Researcher: What surface does the binder cover? The target is a bacterial DUF5615 domain-containing protein, and the binder is an 86-residue minibinder.

The target sequence is MNLFDFSFLTDENIHPEVVVFLRKRRVGVQTVSEIGLIGQPDAAVLQFAQQNQLVVLTHDSDFGTLAIARQQPIIGILFLRPEHILPEFTIATIEALVTSELEVDVPFIVTAVRKGIKVRTRVRFLGTSS

The starting binder is QVSRANRSRYLSPPEKRFYRRRIRKLMRRLGINTEELERQFREAAKVDPEDFIEFADDLYKQLQERERERDERLEREEEEREEEEQ

In silico complex, binder last:
Amino acid sequence: MNLFDFSFLTDENIHPEVVVFLRKRRVGVQTVSEIGLIGQPDAAVLQFAQQNQLVVLTHDSDFGTLAIARQQPIIGILFLRPEHILPEFTIATIEALVTSELEVDVPFIVTAVRKGIKVRTRVRFLGTSS
Amino acid sequence: QVSRANRSRYLSPPEKRFYRRRIRKLMRRLGINTEELERQFREAAKVDPEDFIEFADDLYKQLQERERERDERLEREEEEREEEEQ
């Protein structure tokens, strides 16, 4: 399944301009502000996302730790390292992912790291082989 | 006209709090004391909005690189452990 066919939940660390960009590209996205989860623990955000079929889009590695080390159920996590703090660099990182037409299997963690003009991606499947 | 290129000169307090919060969270994930960070942000905020953003971005870039290097080392160590257990 293509990564951007999923709907996303962004935490408070994702700049509003990134949310506007995603919606403009017709990507389904909700924010923790819109659903009333501001200030809640990361585990509560993950629980809501899993229950509502949302992929968490974040700059915060704590979400991955909960999914891997604490084995908290997820649909997926999109973890972005854009190198620079201004939102255009996050947008550039997402654009590279869109262009790559990345395919994923649930549950997944996708990590995208921007350095200079390059974006490296990794896909991790967290399920059991069948 | 009034361009996005000039907005750093007029960064609102909510925008500054947004970037400060992001950096504070990253420092905490790395186990770094945030007291000096708070002082440096207060000093940067007194001068010029563009100085604030440059300070925040430079710090963010350095911290993100540290986190990336740590994560890559931990992954290599885990791969080596798994191979030894085979």
């Amino acid at each position: 399944m293509n990564l951007f066919d999923f709907s996303f939940l962004t935490d408070e660390n994702i700049h509003p301009e990134v949310v506007v960009f995603l919606r403009k590209r017709r990507v389904g996205v909700q924010t923790v502000s819109e659903i009333g989860l501001i200030g809640q623990p990361d585990a509560a955000v993950l629980q809501f996302a899993q229950q509502n079929q949302l992929v968490v889009l974040t700059h915060d590695s704590d979400f991955g730790t909960l999914a891997i080390a604490r084995q908290q159920p997820i649909i997926g996590i999109l973890f972005l390292r854009p190198e620079h703090i201004l939102p255009e660099f996050t947008i550039a990182t997402i654009e590279a992912l869109v262009t790559s037409e990345l395919e994923v299997d649930v549950p997944f963690i996708v990590t995208a790291v921007r350095k200079g003009i390059k974006v490296r991606t990794r896909v991790r499947f967290l399920g059991t082989s069948s | 006209q009034v361009s996005r290129a000039n907005r750093s000169r007029y960064l609102s307090p909510p925008e500054k709090r947004f970037y400060r919060r992001r950096i504070r969270k990253l420092m905490r994930r790395l186990g770094i004391n945030t007291e000096e960070l708070e002082r440096q942000f207060r000093e940067a905020a007194k001068v010029d909005p563009e100085d604030f953003i440059e300070f925040a971005d430079d710090l963010y870039k350095q911290l993100q690189e540290r986190e990336r290097e740590r994560d890559e080392r931990l992954e290599r160590e885990e791969e080596e452990r798994e191979e030894e257990e085979q």

Modeller: It covers a patch made mostly of loops. Target residues H15, I85 and L86 offer a place to pack, bordered by acidic E12, E17, D60 and D62 and basic R81. The binder lays its first and third helices across this patch. All structures and outcomes here are model predictions, untested by experiment.

Researcher: Is R to K at position 9, in the binder's N-terminal loop, predicted to improve on the starting design?

Modeller: No, they are roughly equal. Neither side chain touches the target steadily. Binder R21 gains a hydrogen bond to the backbone of target E12, but the starting design remains the current lead.

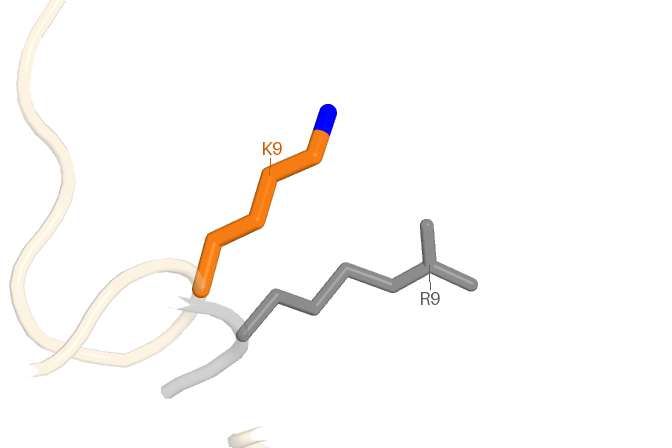
R to K at position 9, with the old side chain gray and the new one orange; target residues, blue in close-ups, are too distant to appear. The close-ups each come from a single predicted structure, whose polar contacts are dashed; the text follows the consensus of the predictions, so the two can differ.

Researcher: With A to I at position 5, in the same loop, is the binder expected to hold on as well?

Modeller: Yes, and even better, so this mutant becomes the current lead. Neither residue makes a steady contact. Binder R29 gains a salt bridge to target D62, but the contacts don't explain how the mutation helps.

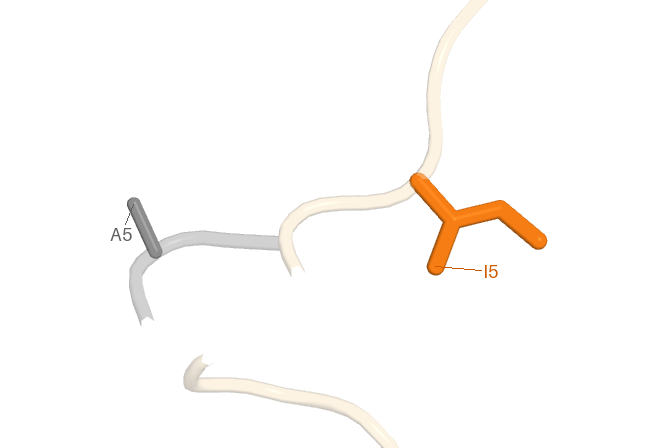
A to I at position 5, with the old binder laid onto the new pose and no target residue in range.

Researcher: Does E to R at position 15, in the first helix, lose predicted affinity?

Modeller: Yes, so it is dropped. Binder E15 hydrogen-bonds to target H15, while arginine finds no steady partner. That bond may be worth more than relieving the repulsion between E15 and target E17.

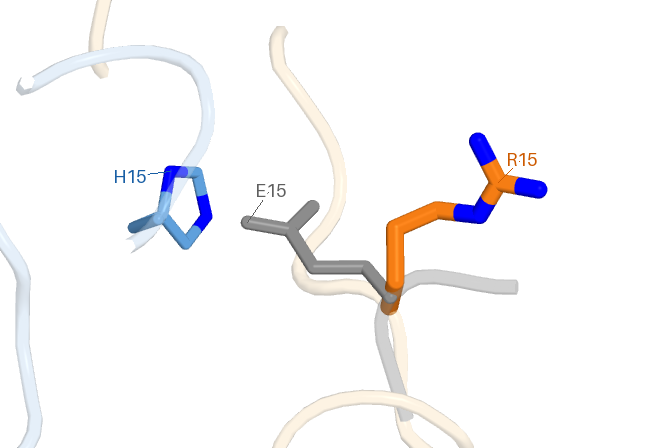
E to R at position 15, beside target H15.

Researcher: Is R to M at position 21, also in that helix, a predicted improvement?

Modeller: No, it is about level, and the current lead stays. Methionine rests against target E12, which arginine only grazes, while binder R29 loses its bridge to target D62.

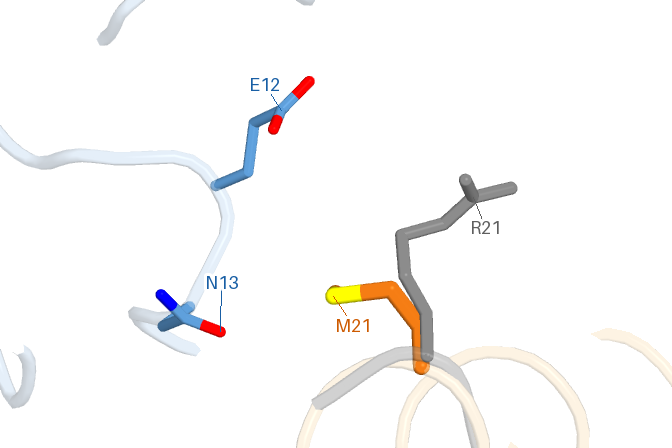
R to M at position 21, with target E12 and N13.

Researcher: Does the modelled grip survive Y to F at position 19, in the first helix?

Modeller: Yes, it strengthens, and this mutant is the new current lead. The ring gives up a hydrogen bond to target H15, still packs against H15 and I85, and now reaches L86, which binder I53 releases. Removing the hydroxyl probably suits this greasy spot. The binder's N-terminal loop also engages: V2 lies against target F89 and hydrogen-bonds through its backbone to R114, and R9 pairs with target E17.

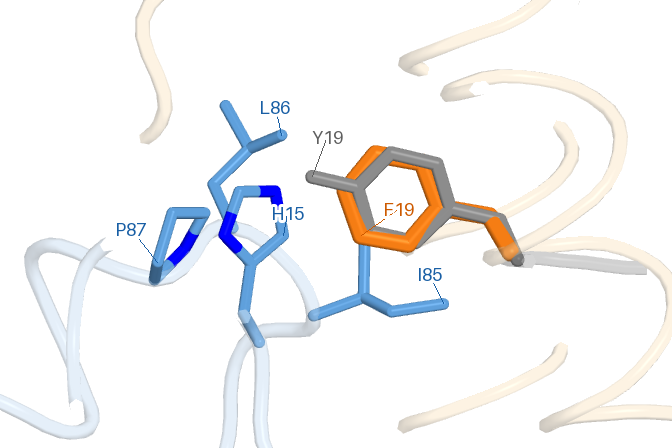
Y to F at position 19, among target H15, I85, L86 and P87.

Researcher: Does E to A at position 84, at the end of the third helix, cost computed affinity?

Modeller: No, affinity is preserved. Neither residue has a steady target contact, and new packing of binder K25 on target E12 brings no clear gain. The current lead stays.

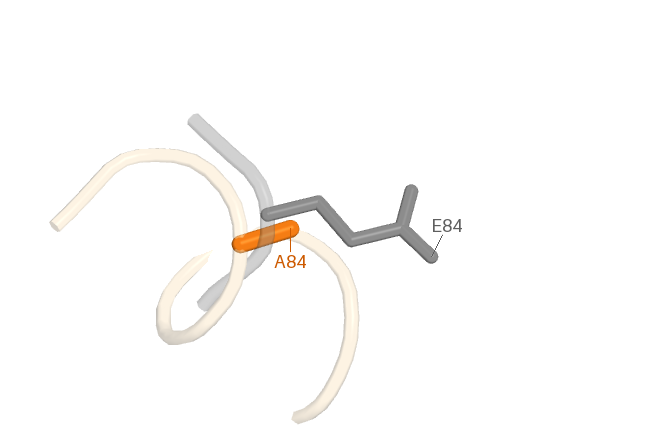
E to A at position 84, with no target residue in range.

Researcher: Is E to T at position 15 predicted to beat the current lead?

Modeller: No, it is a large step backward. Threonine only brushes target H15, probably being too short to keep the hydrogen bond. The binder's loop shifts too: Y10 gains contacts, but V2 loses its bond to target R114, and I5 leaves L86 and F89, which it touches in the current lead.

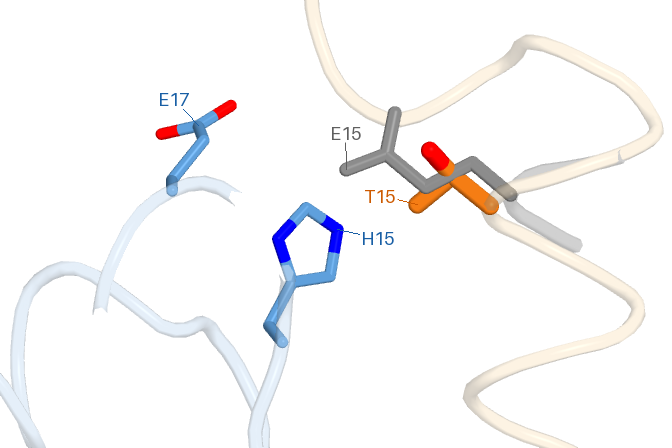
E to T at position 15, with target H15 and E17.

Researcher: On the current lead, does R to K at position 9 hold on as well in the model?

Modeller: Yes, just as well, though it isn't adopted. Here arginine bridges to target E17 and E88 and packs against L86 and P87. Lysine keeps only the E17 bridge. Binder V2 and I5 lose contacts while Y10 gains some, so the loop seems to have more than one workable arrangement.

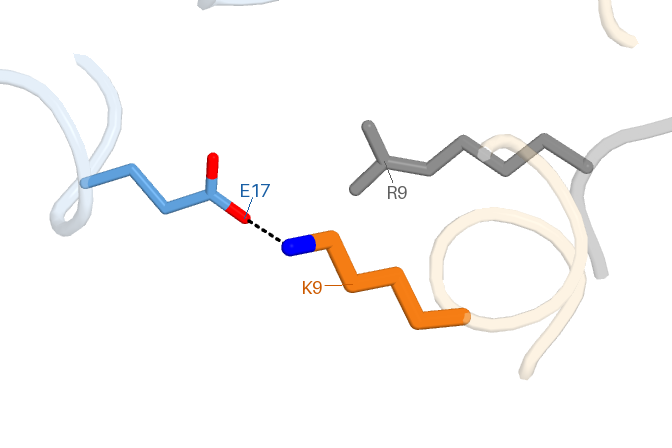
R to K at position 9, near target E17, with the old binder laid onto the new pose.

Researcher: Is affinity expected to fall with E to M at position 15?

Modeller: Yes, sharply, so it is set aside. Methionine packs against target H15 but cannot replace the hydrogen bond, and binder R9 slips off target L86 and P87. Mere contact with the histidine appears insufficient.

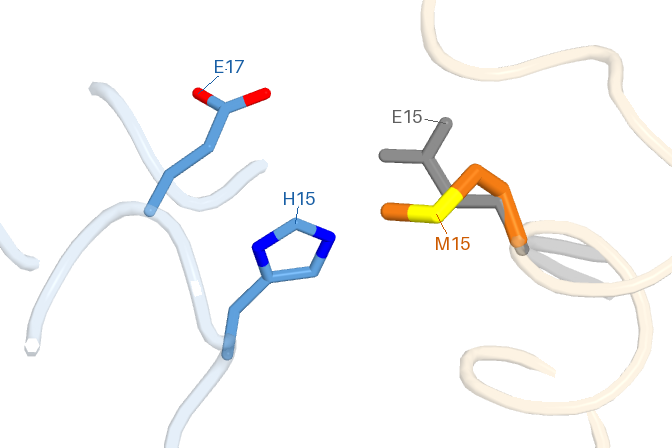
E to M at position 15, with target H15 and E17.

Researcher: Is E to R at position 15 a predicted improvement now that the current lead carries I5 and F19?

Modeller: No, it is far worse. Arginine turns the repulsion with target E17 into a salt bridge, yet the H15 bond goes, along with loop contacts from binder V2 and I5. Every replacement tried here loses that bond, which suggests it is the reason glutamate is favored.

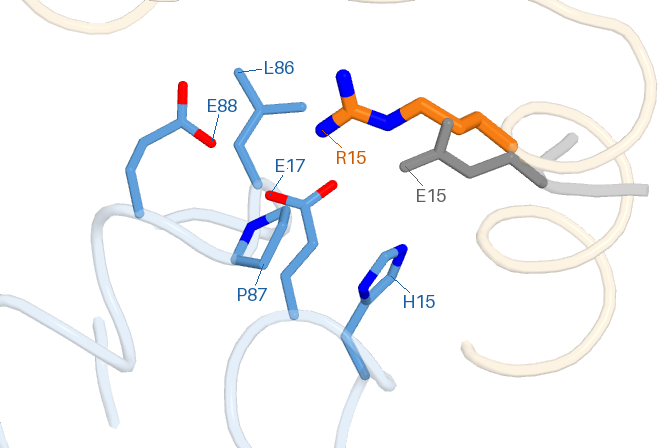
E to R at position 15, with target H15, E17, L86, P87 and E88.

Researcher: With R to K at position 4, in the N-terminal loop, is the predicted hold as good?

Modeller: Yes, just as good, and the current lead stays. Both side chains are positive and merely skim target F89, so little changes.

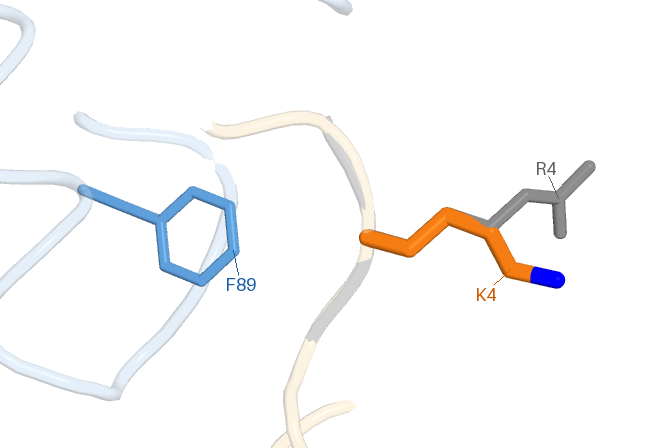
R to K at position 4, near target F89.

Researcher: Does R to Y at position 70, in the third helix, lose modelled affinity?

Modeller: Yes, and it is not kept. Arginine forms a salt bridge with target D62, whereas uncharged tyrosine makes no steady contact. Binder K25 and R29 also change partners along this acidic edge.

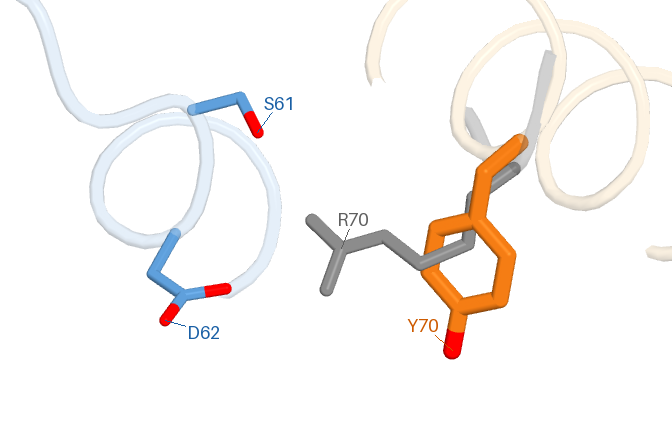
R to Y at position 70, with target S61 and D62.

Researcher: Is Q to R at position 64, in the same helix, computed to be an improvement?

Modeller: No, a step backward. Glutamine fits against target R81 and E83 and hydrogen-bonds to the E83 backbone. Arginine turns to H59 instead, and binder E67 loses its bridge to R81. A longer, positive side chain probably sits poorly beside that target arginine.

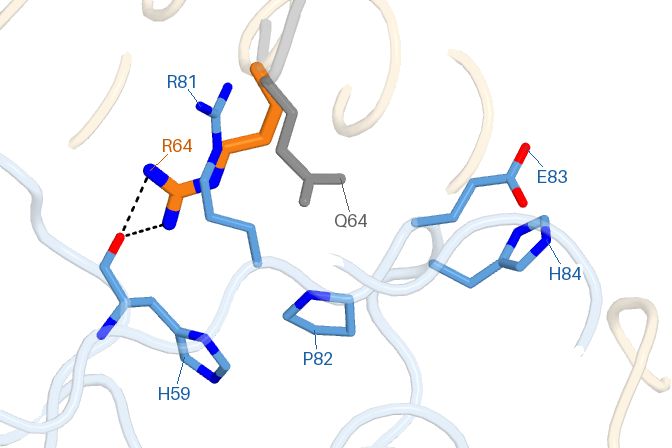
Q to R at position 64, with target H59 and R81 through H84.

Researcher: Should the binder hold on as well with R to H at position 70?

Modeller: No, it is predicted to hold less well, so arginine stays. Histidine, shorter and mostly neutral, loses the bridge to target D62 as tyrosine does. Together they suggest this position needs reach and positive charge.

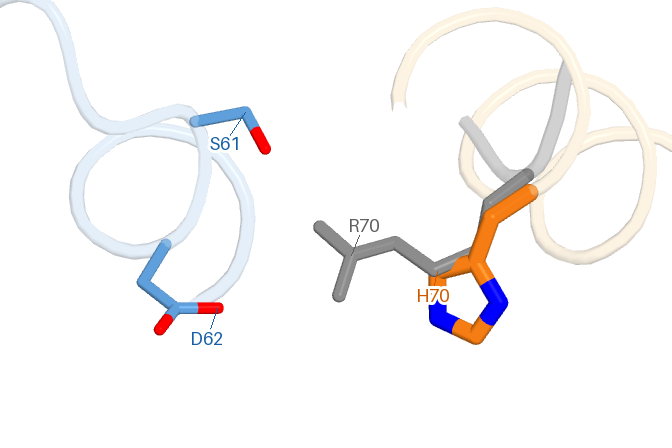
R to H at position 70, with target S61 and D62.

Researcher: Does A to V at position 56, in the third helix, reduce predicted affinity?

Modeller: No, it is preserved, and the current lead stands. Valine, like alanine, hardly meets target I85, so the extra bulk adds no real packing.

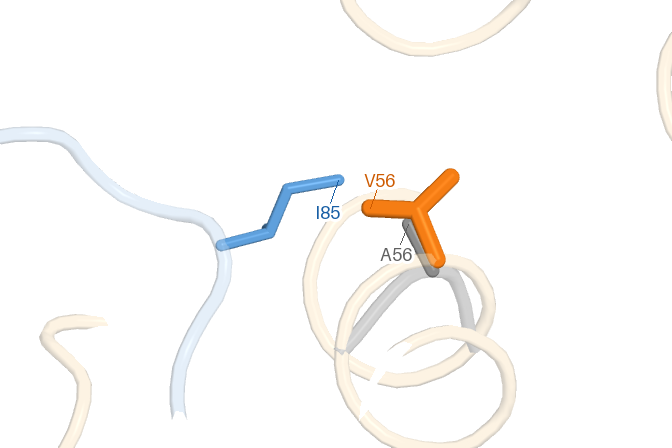
A to V at position 56, near target I85.

Researcher: Does the model rate R to E at position 68, further along that helix, above the current lead?

Modeller: No, roughly equal, so it isn't carried forward. Both residues lie against target R81. Glutamate adds a salt bridge to target K115, but binder K61 and E67 each lose a contact, and K61 gains a bridge to E83. These changes may cancel.

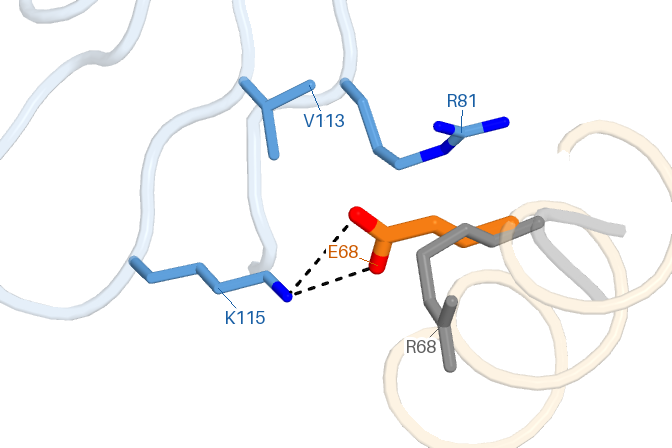
R to E at position 68, with target R81, V113 and K115.

Researcher: And is the expected grip maintained with R to Q at position 68?

Modeller: Yes, with no gain to carry forward. Glutamine also rests on target R81, though binder E67 loses its bond to the S61 backbone. Positive, negative and neutral side chains fare alike, so charge seems unimportant here.

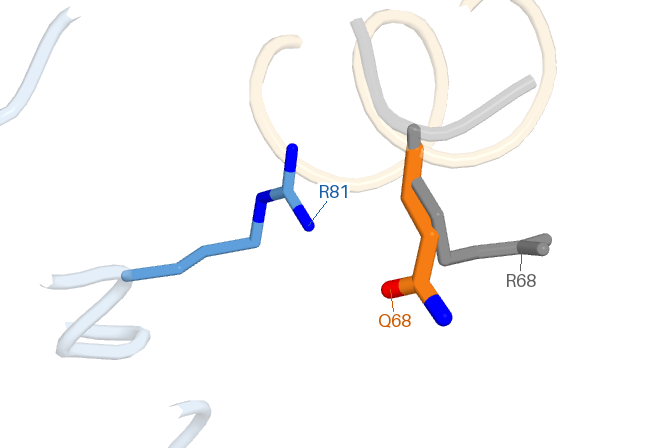
R to Q at position 68, beside target R81.

Researcher: Does R to F at position 9 lose affinity in the predictions?

Modeller: Yes. Phenylalanine makes no steady contact, giving up the bridges to target E17 and E88, even though binder R7 picks up E17. Binder V2 and I5 lose contacts too, but they also do with lysine, which is tolerated. The missing positive charge is therefore the likelier cause.

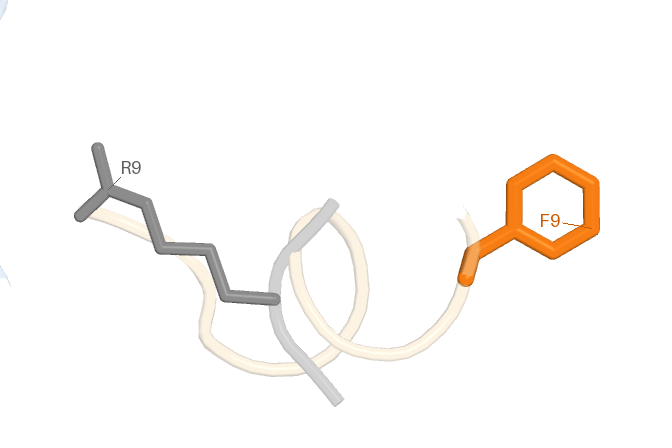
R to F at position 9, with the old binder laid onto the new pose and no target residue in range.

Researcher: Which design comes out best overall?

Modeller: The one carrying A to I at position 5 and Y to F at position 19. It is predicted to bind better than the start, with a confidently modelled interface.

Its sequence is QVSRINRSRYLSPPEKRFFRRRIRKLMRRLGINTEELERQFREAAKVDPEDFIEFADDLYKQLQERERERDERLEREEEEREEEEQ

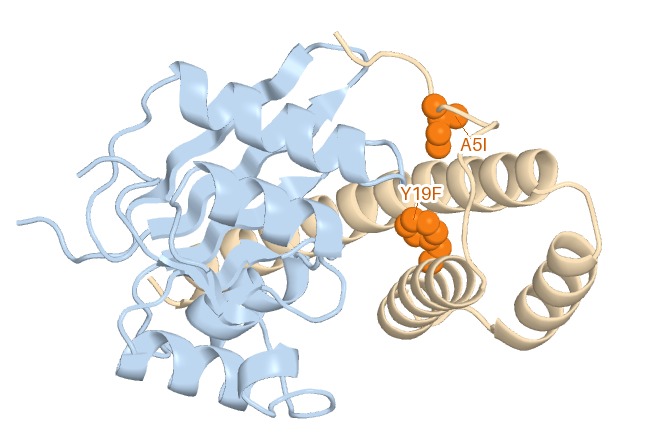
The final complex, with the target pale blue, the binder pale orange and the mutated side chains as orange spheres.

Researcher: What does this target want from a binder?

Modeller: The predictions favor a hydrophobic center with well-placed polar partners around it. At the center, binder position 19 prefers phenylalanine to tyrosine against target H15, I85 and L86. Isoleucine is favored over alanine at 5, where it ends up against L86 and F89. Binder F18, R22, I23, D57 and Y60 also line the central patch, though no mutant probes them.

Around it, the predictions favor glutamate at 15 to hydrogen-bond with target H15, glutamine at 64 for the E83 backbone, arginine at 70 for D62, and arginine or lysine at 9 for E17. Positions 4, 21, 56, 68 and 84 tolerate the mutations tried. The predictions argue against rings at 9 or 70, arginine at 64, and giving up E15, even for an apparently better charge match.